Side-chain swaps in a minibinder against a DUF177 protein

The target was a DUF177 domain-containing protein from an Anaerolineaceae bacterium, possibly a single domain of the full protein.

Target sequence: MLRLKVGHILNKPVGFVSDVQIKGKEFHIASDLFVDSLFGSISLTRVPLGILVAGDVEATSSTECGRCLVNHLSTTSASISELYSEHDNEQSQFTIGDNCELDLGPFFRELLLVLEPIQALCLPECKGLCANCGANLNKSECECCEENINENLSIAF

Starting binder, 82 residues: DRRRIERLYNELRRTAREFLEALDRGDREEAYRLLERFLRLFREFVREAARVEDREERREVKDAVEDAMRMGDFIVEALPRQ

Predicted complex (target, then binder):
């Protein structure tokens, strides 16, 4: 939940800048987007139409490896730039409300989802799971991955 | 919609260029208007990009979003400081 109070900026002249540090743990960016940590540095600049939000953020989430299914931390970085208007009487997401707040959540959610890796791996060389027995090939070897050229054991059964 | 994503990307590039031209001629009012337009287009661009489900298209779209982010960074840095 990335809501910022900006009433003190609205009363400043054009060009006024306020810097904000974002630091949170176990944080809901949106109802469907949870992160283990969120860090960032953003600036709020008074411009003629409202407030320009610009900066960089970094979100870290626990995610499942696409090959071995072990949970690991994955980090996504984004630079944000967004203009919030003070006089849009019908738009909700990108309007500074009567309580002098703006909500970065909806836009940041969409941006992070687009920037998420297509295949999240715990490490670049992840060996994955054995298709036959399900062993994690990063931690152990299994006999299923070796072809038995001599089928001598089959005659015993 | 791939065609819509491409149109939005091209419009972002065009708007960024017009913004820099407005700054070069000292037209601050027009520069702020073009900044507003760029950021509205970028929101829509990201929203359309987020709907892409095909894995190969998602890779290309992600690259395009990162390029547009860099355009936005450049535009914001080019604003006159007070």
């Amino acid at each position: 939940m990335l809501r910022l109070k900006v009433g003190h900026i609205l009363n400043k002249p054009v060009g006024f800048v306020s810097d904000v540090q974002i630091k949170g743990k176990e944080f809901h960016i949106a109802s469907d987007l949870f992160v283990d940590s969120l860090f960032g540095s953003i600036s709020l600049t008074r411009v003629p139409l409202g407030i320009l939000v610009a900066g960089d953020v970094e979100a870290t989430s626990s995610t499942e490896c696409g090959r071995c299914l072990v949970n690991h931390l994955s980090t996504t970085s984004a630079s944000i730039s967004e203009l919030y208007s003070e006089h849009d009487n019908e738009q909700s997401q990108f309007t500074i409300g009567d309580n002098c707040e703006l909500d970065l959540g909806p836009f940041f959610r969409e941006l992070l989802l687009v920037l998420e890796p297509i295949q999240a791996l715990c490490l670049p060389e992840c060996k994955g799971l054995c298709a036959n027995c399900g062993a994690n090939l990063n931690k152990s070897e299994c006999e299923c991955c070796e072809e038995n050229i001599n089928e001598n054991l089959s005659i015993a059964f | 919609d791939r065609r819509r994503i491409e149109r939005l990307y091209n419009e972002l590039r065009r708007t960024a260029r017009e913004f820099l031209e407005a700054l070069d001629r000292g037209d601050r009012e027009e520069a702020y208007r073009l900044l507003e337009r760029f950021l509205r287009l970028f929101r829509e661009f990201v929203r359309e990009a987020a709907r892409v489900e095909d894995r190969e298209e998602r890779r290309e779209v992600k690259d395009a979003v990162e390029d547009a982010m860099r355009m936005g960074d450049f535009i914001v840095e080019a604003l006159p400081r007070q």

The site on the target combined a largely hydrophobic helical stretch (F107 to L115), the loop after it (including I118), and neighboring strands carrying V47, L52 and the run from A78 to L83. The binder lay against this surface with its second and third helices. All structures and binding effects described here were computed, and none were measured. Every swap was made in the binder, and each variant was built on the running best and compared with it.

1. E66D was predicted to bind worse than the starting design. Binder E66, in helix 3, had rested against target L115, whereas aspartate hardly reached it. Glutamate has an extra methylene, which probably supplied nonpolar contact while holding the charge away from the leucine. The swap was dropped.

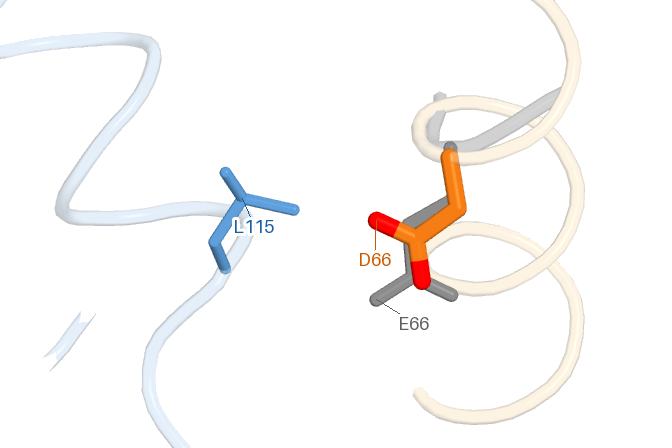
Binder swap E66D beside target L115, with the old side chain in gray, the new one in orange and target residues in blue. Each close-up shows one of several predicted models, with close polar atoms joined by dashes; the discussion ignores those that don't recur across predictions.

2. F42Y gave stronger predicted binding and became the running best. This helix 2 position lay against target F107 both before and after the swap. Tyrosine preserved the aromatic contact and added a hydroxyl, but no new hydrogen bond appeared, so the contacts did not explain the gain.

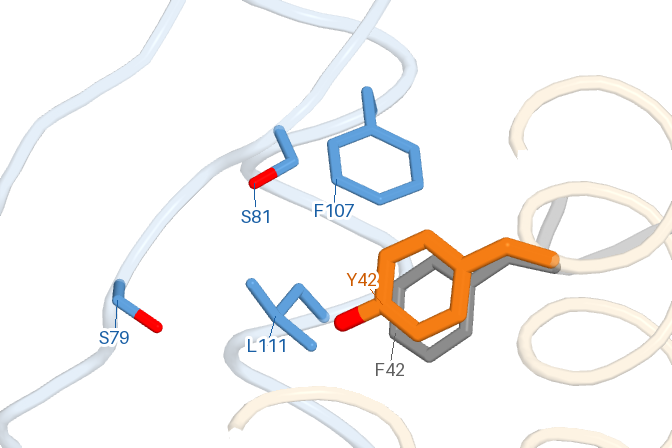
F42Y with target S79, S81, F107 and L111.

3. E66D, now made alongside Y42, was predicted to bind far worse and was discarded. The shorter side chain again nearly lost touch with target L115. Elsewhere, binder R40 met target Q91, binder R43 met target Q93, and binder R47 formed a hydrogen bond to that same Q93. These additions evidently did not compensate, and the repeated loss suggested that reach mattered at position 66.

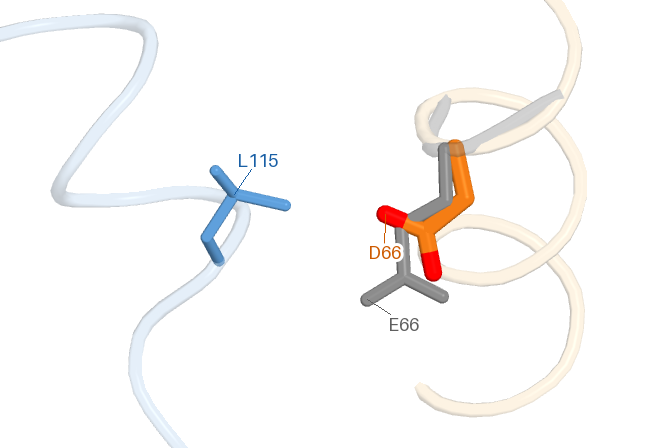
E66D next to target L115.

4. With E36D/R70G/P80L, predicted binding was stronger, and all three swaps entered the running best. In helix 2, D36 kept the glutamate's contacts with target L49 and L83. In helix 3, position 70 had no consistent partner as either arginine or glycine. P80 had also lacked one, but L80 settled against target T45 and L52. Binder L35 also gained contact with target L52, and binder R43 with target E82. Better hydrophobic cover of L52 was a plausible reason, as was removing a proline from a helix, but no swap was tested alone.

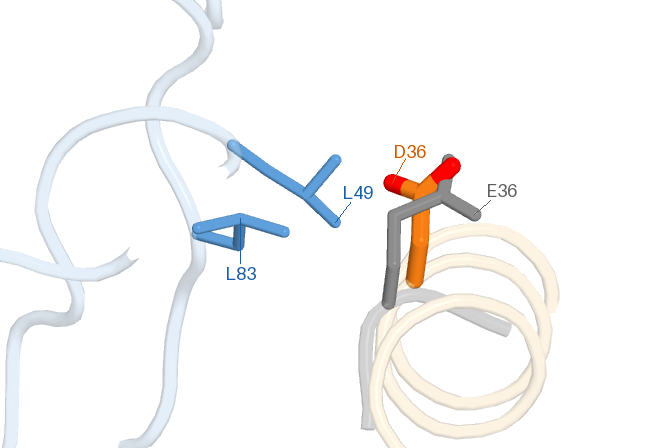
The E36D swap with target L49 and L83.

5. R43L weakened predicted binding and was not kept. From helix 2, the arginine had formed a salt bridge with target E82 and a hydrogen bond to the backbone of target L83, while lying against target E82, F94 and F107. Leucine retained only the phenylalanine contacts, and a salt bridge between binder R40 and target D88 also disappeared. The position seemed to need both parts of arginine: the aliphatic stem for the rings and the charged tip for the polar groups.

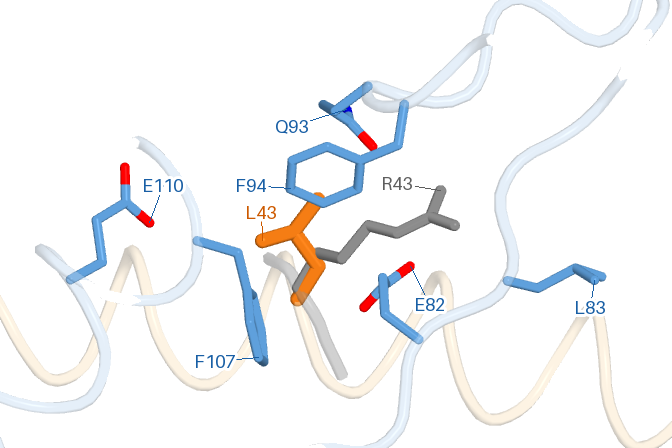
R43L among target E82, L83, Q93, F94, F107 and E110.

6. V65I/E66D was predicted to bind far worse, leaving the running best unchanged. These helix 3 neighbors had covered target V114 and L115, respectively. The variant could not be placed reliably on the target, so its new contacts were unknown. Isoleucine might have crowded V114, but E66D had already been unfavorable alone, and the effect of V65I could not be separated from it.

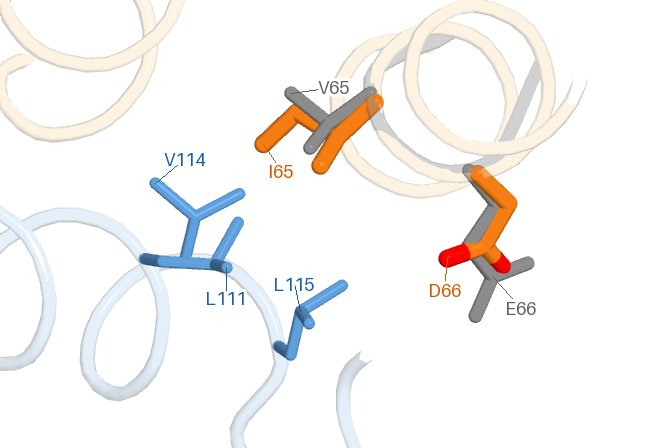
V65I/E66D laid onto the earlier design's pose, with target L111, V114 and L115.

7. For R43F/V46A/R58H, predicted binding was much weaker, and the variant was set aside. No dependable binding arrangement emerged. Phenylalanine could not reproduce the polar bonds of binder R43 to target E82 and L83. Alanine offered less bulk where binder V46 had nestled among target F107, E110 and L111. Histidine was shorter than binder R58, which had reached from helix 3 to hydrogen-bond with the backbone of target L113. Any of these changes could have contributed.

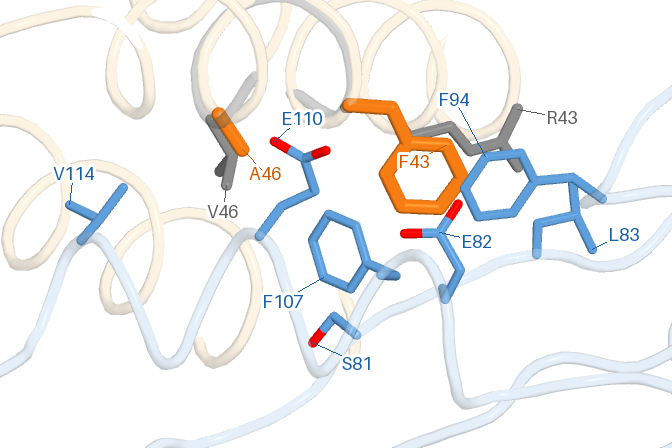
R43F and V46A superimposed on the earlier design's pose, near target E82, L83, F94, F107, E110 and V114.

8. D73S/L79F was predicted to bind better and was carried forward as the running best. In helix 3, D73 had made hydrogen bonds to target S79 and S81, which serine only brushed. Binder L79 had grazed target L52, and F79 lightly touched target V47 as well. Farther off, binder Y32 gained a hydrogen bond to the backbone of target P48 and a contact with target L83, while binder D36 lost contact with target L49. The gain may have come from a small resettling of the binder or from removing a charge that was costly to bury. Neither swap could be credited alone, but the aspartate's hydrogen bonds were dispensable in this combination.

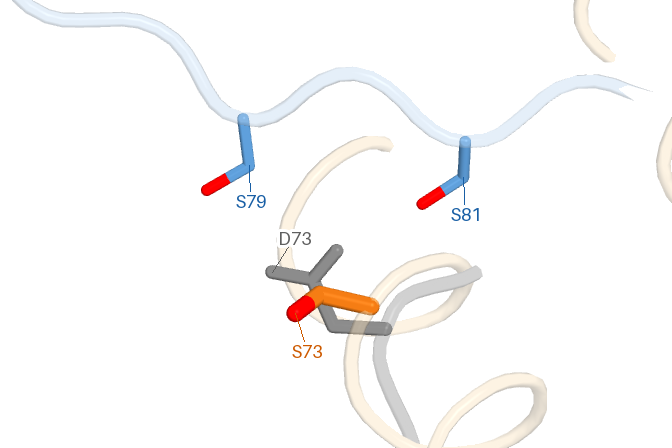
The D73S swap facing target S79 and S81.

9. Y42R/M69W was predicted to bind worse and was not adopted. R42 left target F107 for hydrogen bonds with target S81 and a salt bridge with target E82. Binder M69, in helix 3, had fitted among target A78, S79, L111 and L115. Tryptophan instead bonded to the backbone of target S79 and leaned on target F107 and L111. Binder S73, V76 and F79 gained contacts, but binder L39 lost target S81, and binder R43 and V46 both lost target F107. The added polar bonds apparently did not make up for the disturbed packing around F107 and L115.

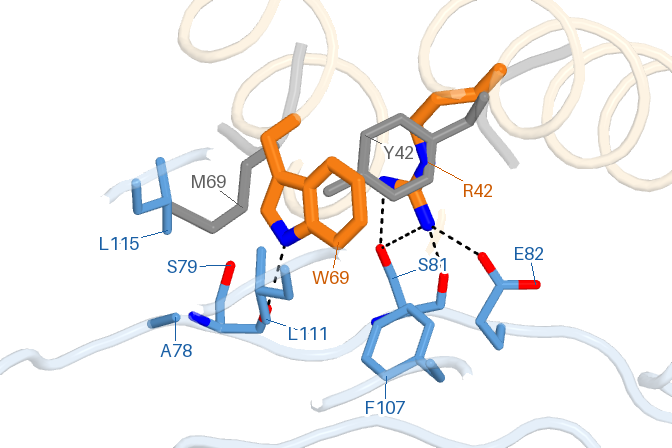
Y42R/M69W with target A78, S79, S81, E82, F107, L111 and L115.

10. Predicted binding fell steeply with M69P/G72H/F79Y, so the swaps were dropped. The model gave no trustworthy placement. Proline removed the methionine's reach toward target L111 and L115 and was likely to distort helix 3. Histidine added bulk where binder G72 had sat just at the edge of target S81, and tyrosine added a hydroxyl near the nonpolar target V47 and L52. Proline was the obvious suspect, though its effect was not isolated.

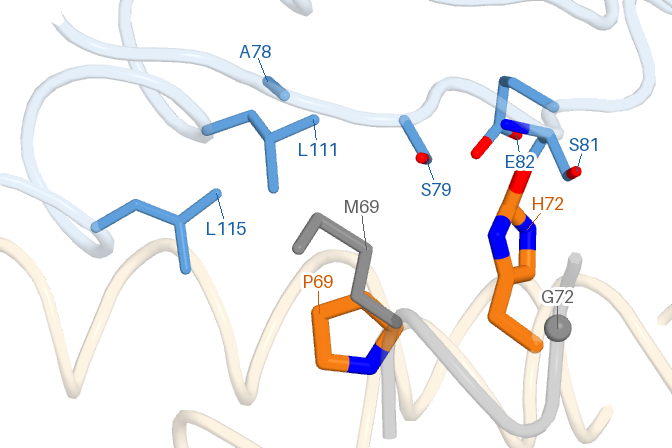
M69P and G72H near target A78, S79, S81, E82, L111 and L115.

11. Y32W/K62F/F79V was also predicted to bind far worse and was discarded. Binder Y32, in helix 2, had lain against target V47, P48 and L83 and bonded to the P48 backbone. In helix 3, K62 had rested on target L115, and F79 had skimmed target V47 and L52. Larger rings at 32 and 62 may have fitted poorly, and valine had less reach at 79. With the variant's position on the target uncertain, these remained guesses.

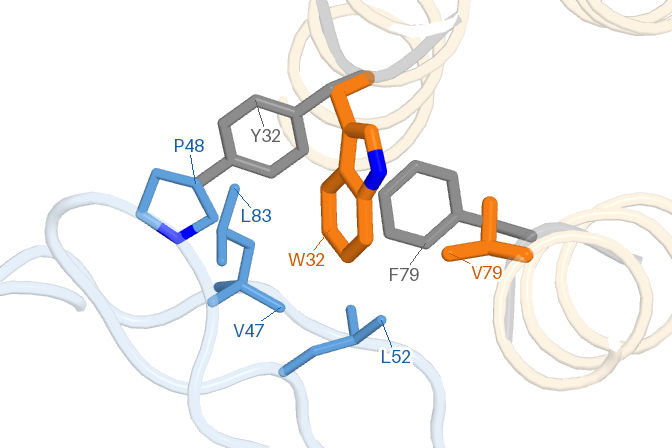
Y32W and F79V overlaid on the earlier design's pose, with target V47, P48, L52 and L83.

12. Y32E/L35K led to much weaker predicted binding and was not retained. The binder's tyrosine and leucine had covered a nonpolar patch made of target V47, P48, L52 and L83. No convincing complex was obtained after both became charged. The likely problem was the cost of stripping water from charges on a surface offering no opposite charge.

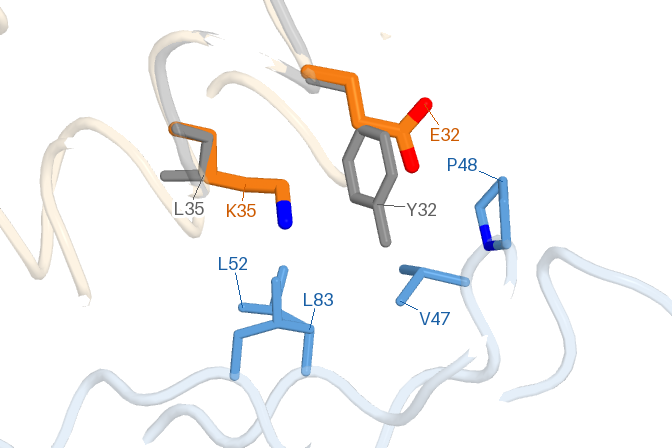
Y32E/L35K placed on the earlier design's pose, beside target V47, P48, L52 and L83.

13. L35F/L39K was predicted to bind far worse, and both leucines stayed. In helix 2, L35 had contacted target L52, while L39 had lain along target S81, E82 and L83. The variant had no reliable docked position. Although lysine might in principle pair with E82, it replaced a snug hydrophobic side chain with a charged one, and phenylalanine may have been too large at 35. Their effects could not be told apart.

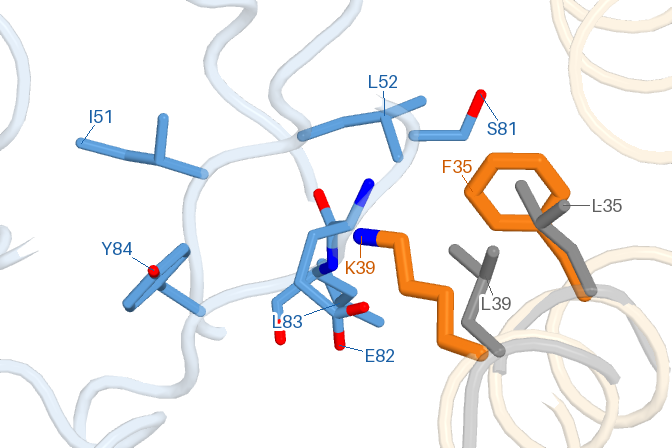
L35F/L39K with target I51, L52, S81, E82, L83 and Y84.

14. R58Q left predicted binding about the same and was not carried forward. The arginine's hydrogen bond to the backbone of target L113 gave way to a glutamine contact with target I118. Either the exchange was roughly even or neither interaction contributed much.

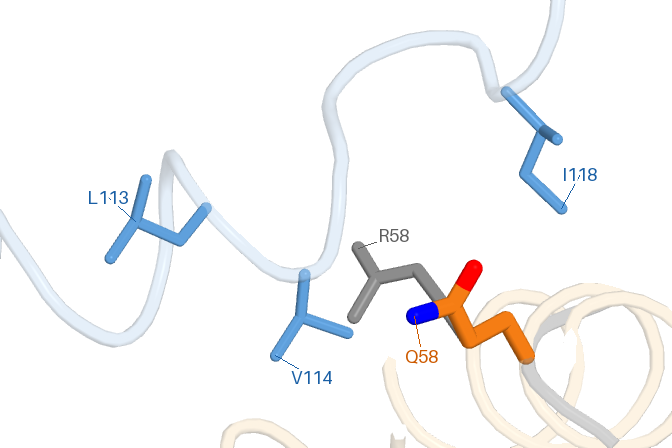
R58Q near target L113, V114 and I118.

15. With Y42D/R43K/A49E, predicted binding was far weaker, and the running best stood. No well-defined complex resulted from these helix 2 swaps. Aspartate replaced the ring that had met target F107, and glutamate put a larger, charged group where alanine had touched target V114. Lysine kept the charge at 43, but its tip could probably not bridge target E82 and the L83 backbone as arginine had. Acids facing hydrophobic residues were a plausible cause, although no swap was isolated.

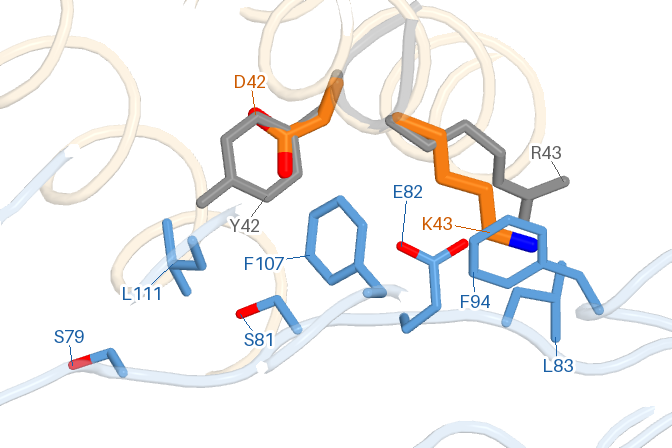
Y42D and R43K mapped onto the earlier design's pose, with target S81, E82, L83, F94, F107 and L111.

16. R55L was predicted to bind about as well as the running best, which stayed in place. Binder R55, early in helix 3, had lain against target I118 and hydrogen-bonded to its backbone. Leucine made only glancing contact. These interactions at the edge of the site therefore appeared to add little.

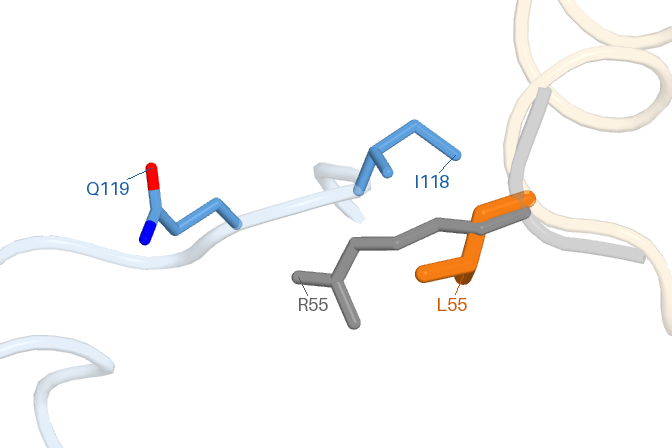
R55L beside target I118 and Q119.

17. R59V made no clear difference to predicted binding and was not kept. At this helix 3 position, arginine had only grazed target I118, whereas valine sat against it. The closer nonpolar contact brought no evident benefit, perhaps because this rim remained exposed to water.

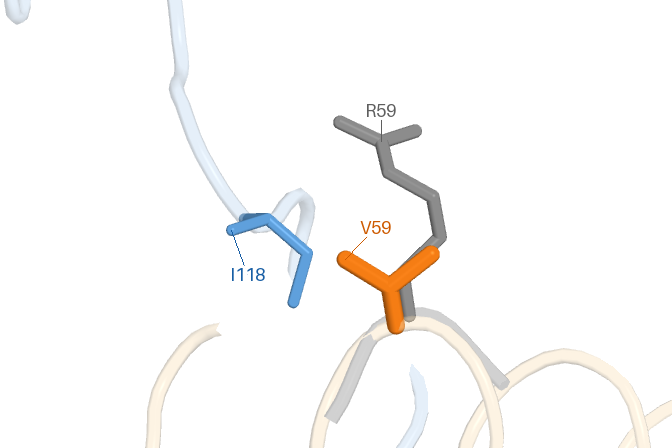
R59V against target I118.

18. For R55L/R59M, predicted binding was again essentially unchanged, and the swaps were not adopted. L55 gave up the backbone hydrogen bond and firm contact with target I118, while M59 only skimmed that residue, as arginine had. This end of helix 3 seemed to tolerate both charged and nonpolar side chains.

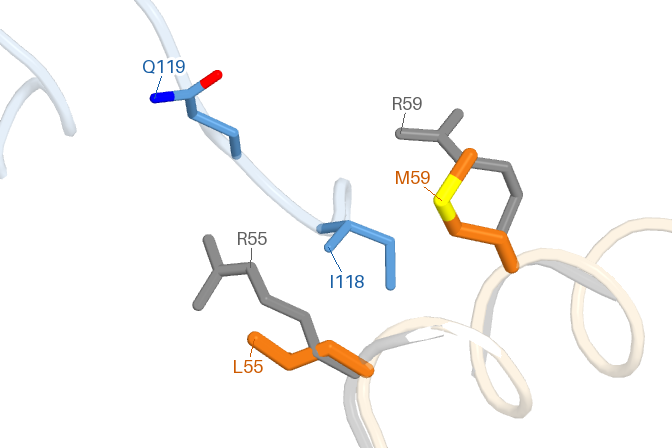
R55L/R59M with target I118 and Q119.

The best design overall was variant 8, carrying E36D/F42Y/R70G/D73S/L79F/P80L. It was predicted to bind far better than the starting design, and its interface was modelled with confidence.

Final binder sequence: DRRRIERLYNELRRTAREFLEALDRGDREEAYRLLDRFLRLYREFVREAARVEDREERREVKDAVEDAMGMGSFIVEAFLRQ

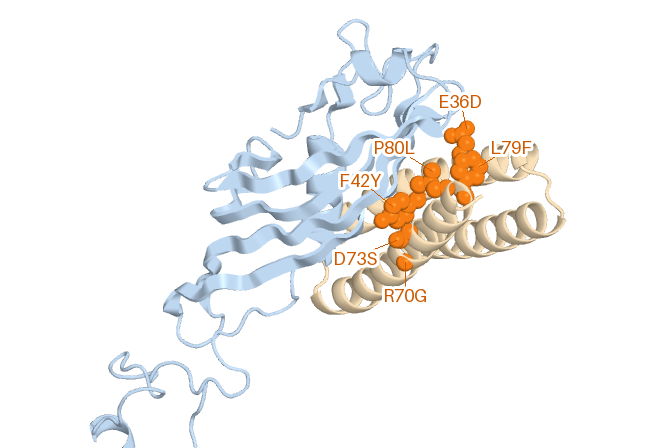
The whole final complex, with the target in pale blue, the binder in pale orange and side chains that differ from the start as orange spheres.

The predictions favored close nonpolar cover of two areas of the target. On its helical stretch, binder Y42 and V46 met F107, binder A49 and V65 met V114, and binder M69 lay against L111 and L115, with binder K62 and E66 also resting on L115. On its strands and the adjoining loop, binder Y32, L35, L39, V76 and L80 covered V47, P48, L52 and L83. Between these areas, binder R43 tied target E82 and the L83 backbone to the aromatic patch.

Single swaps gave the firmest predicted preferences: tyrosine over phenylalanine at binder position 42, arginine over leucine at 43, and glutamate over aspartate at 66. Combined swaps suggested, less directly, an aromatic residue at 32, leucines at 35, 39 and 80, compact nonpolar residues at 46, 49 and 65, and a flexible methionine at 69. Binder positions 55, 58 and 59, near target I118, accepted the substitutions tried with little effect. Overall, the predictions favored avoiding new charges against the hydrophobic patches, extra bulk at already snug positions, proline within helix 3, and polar bonds gained at the expense of packing around target F107.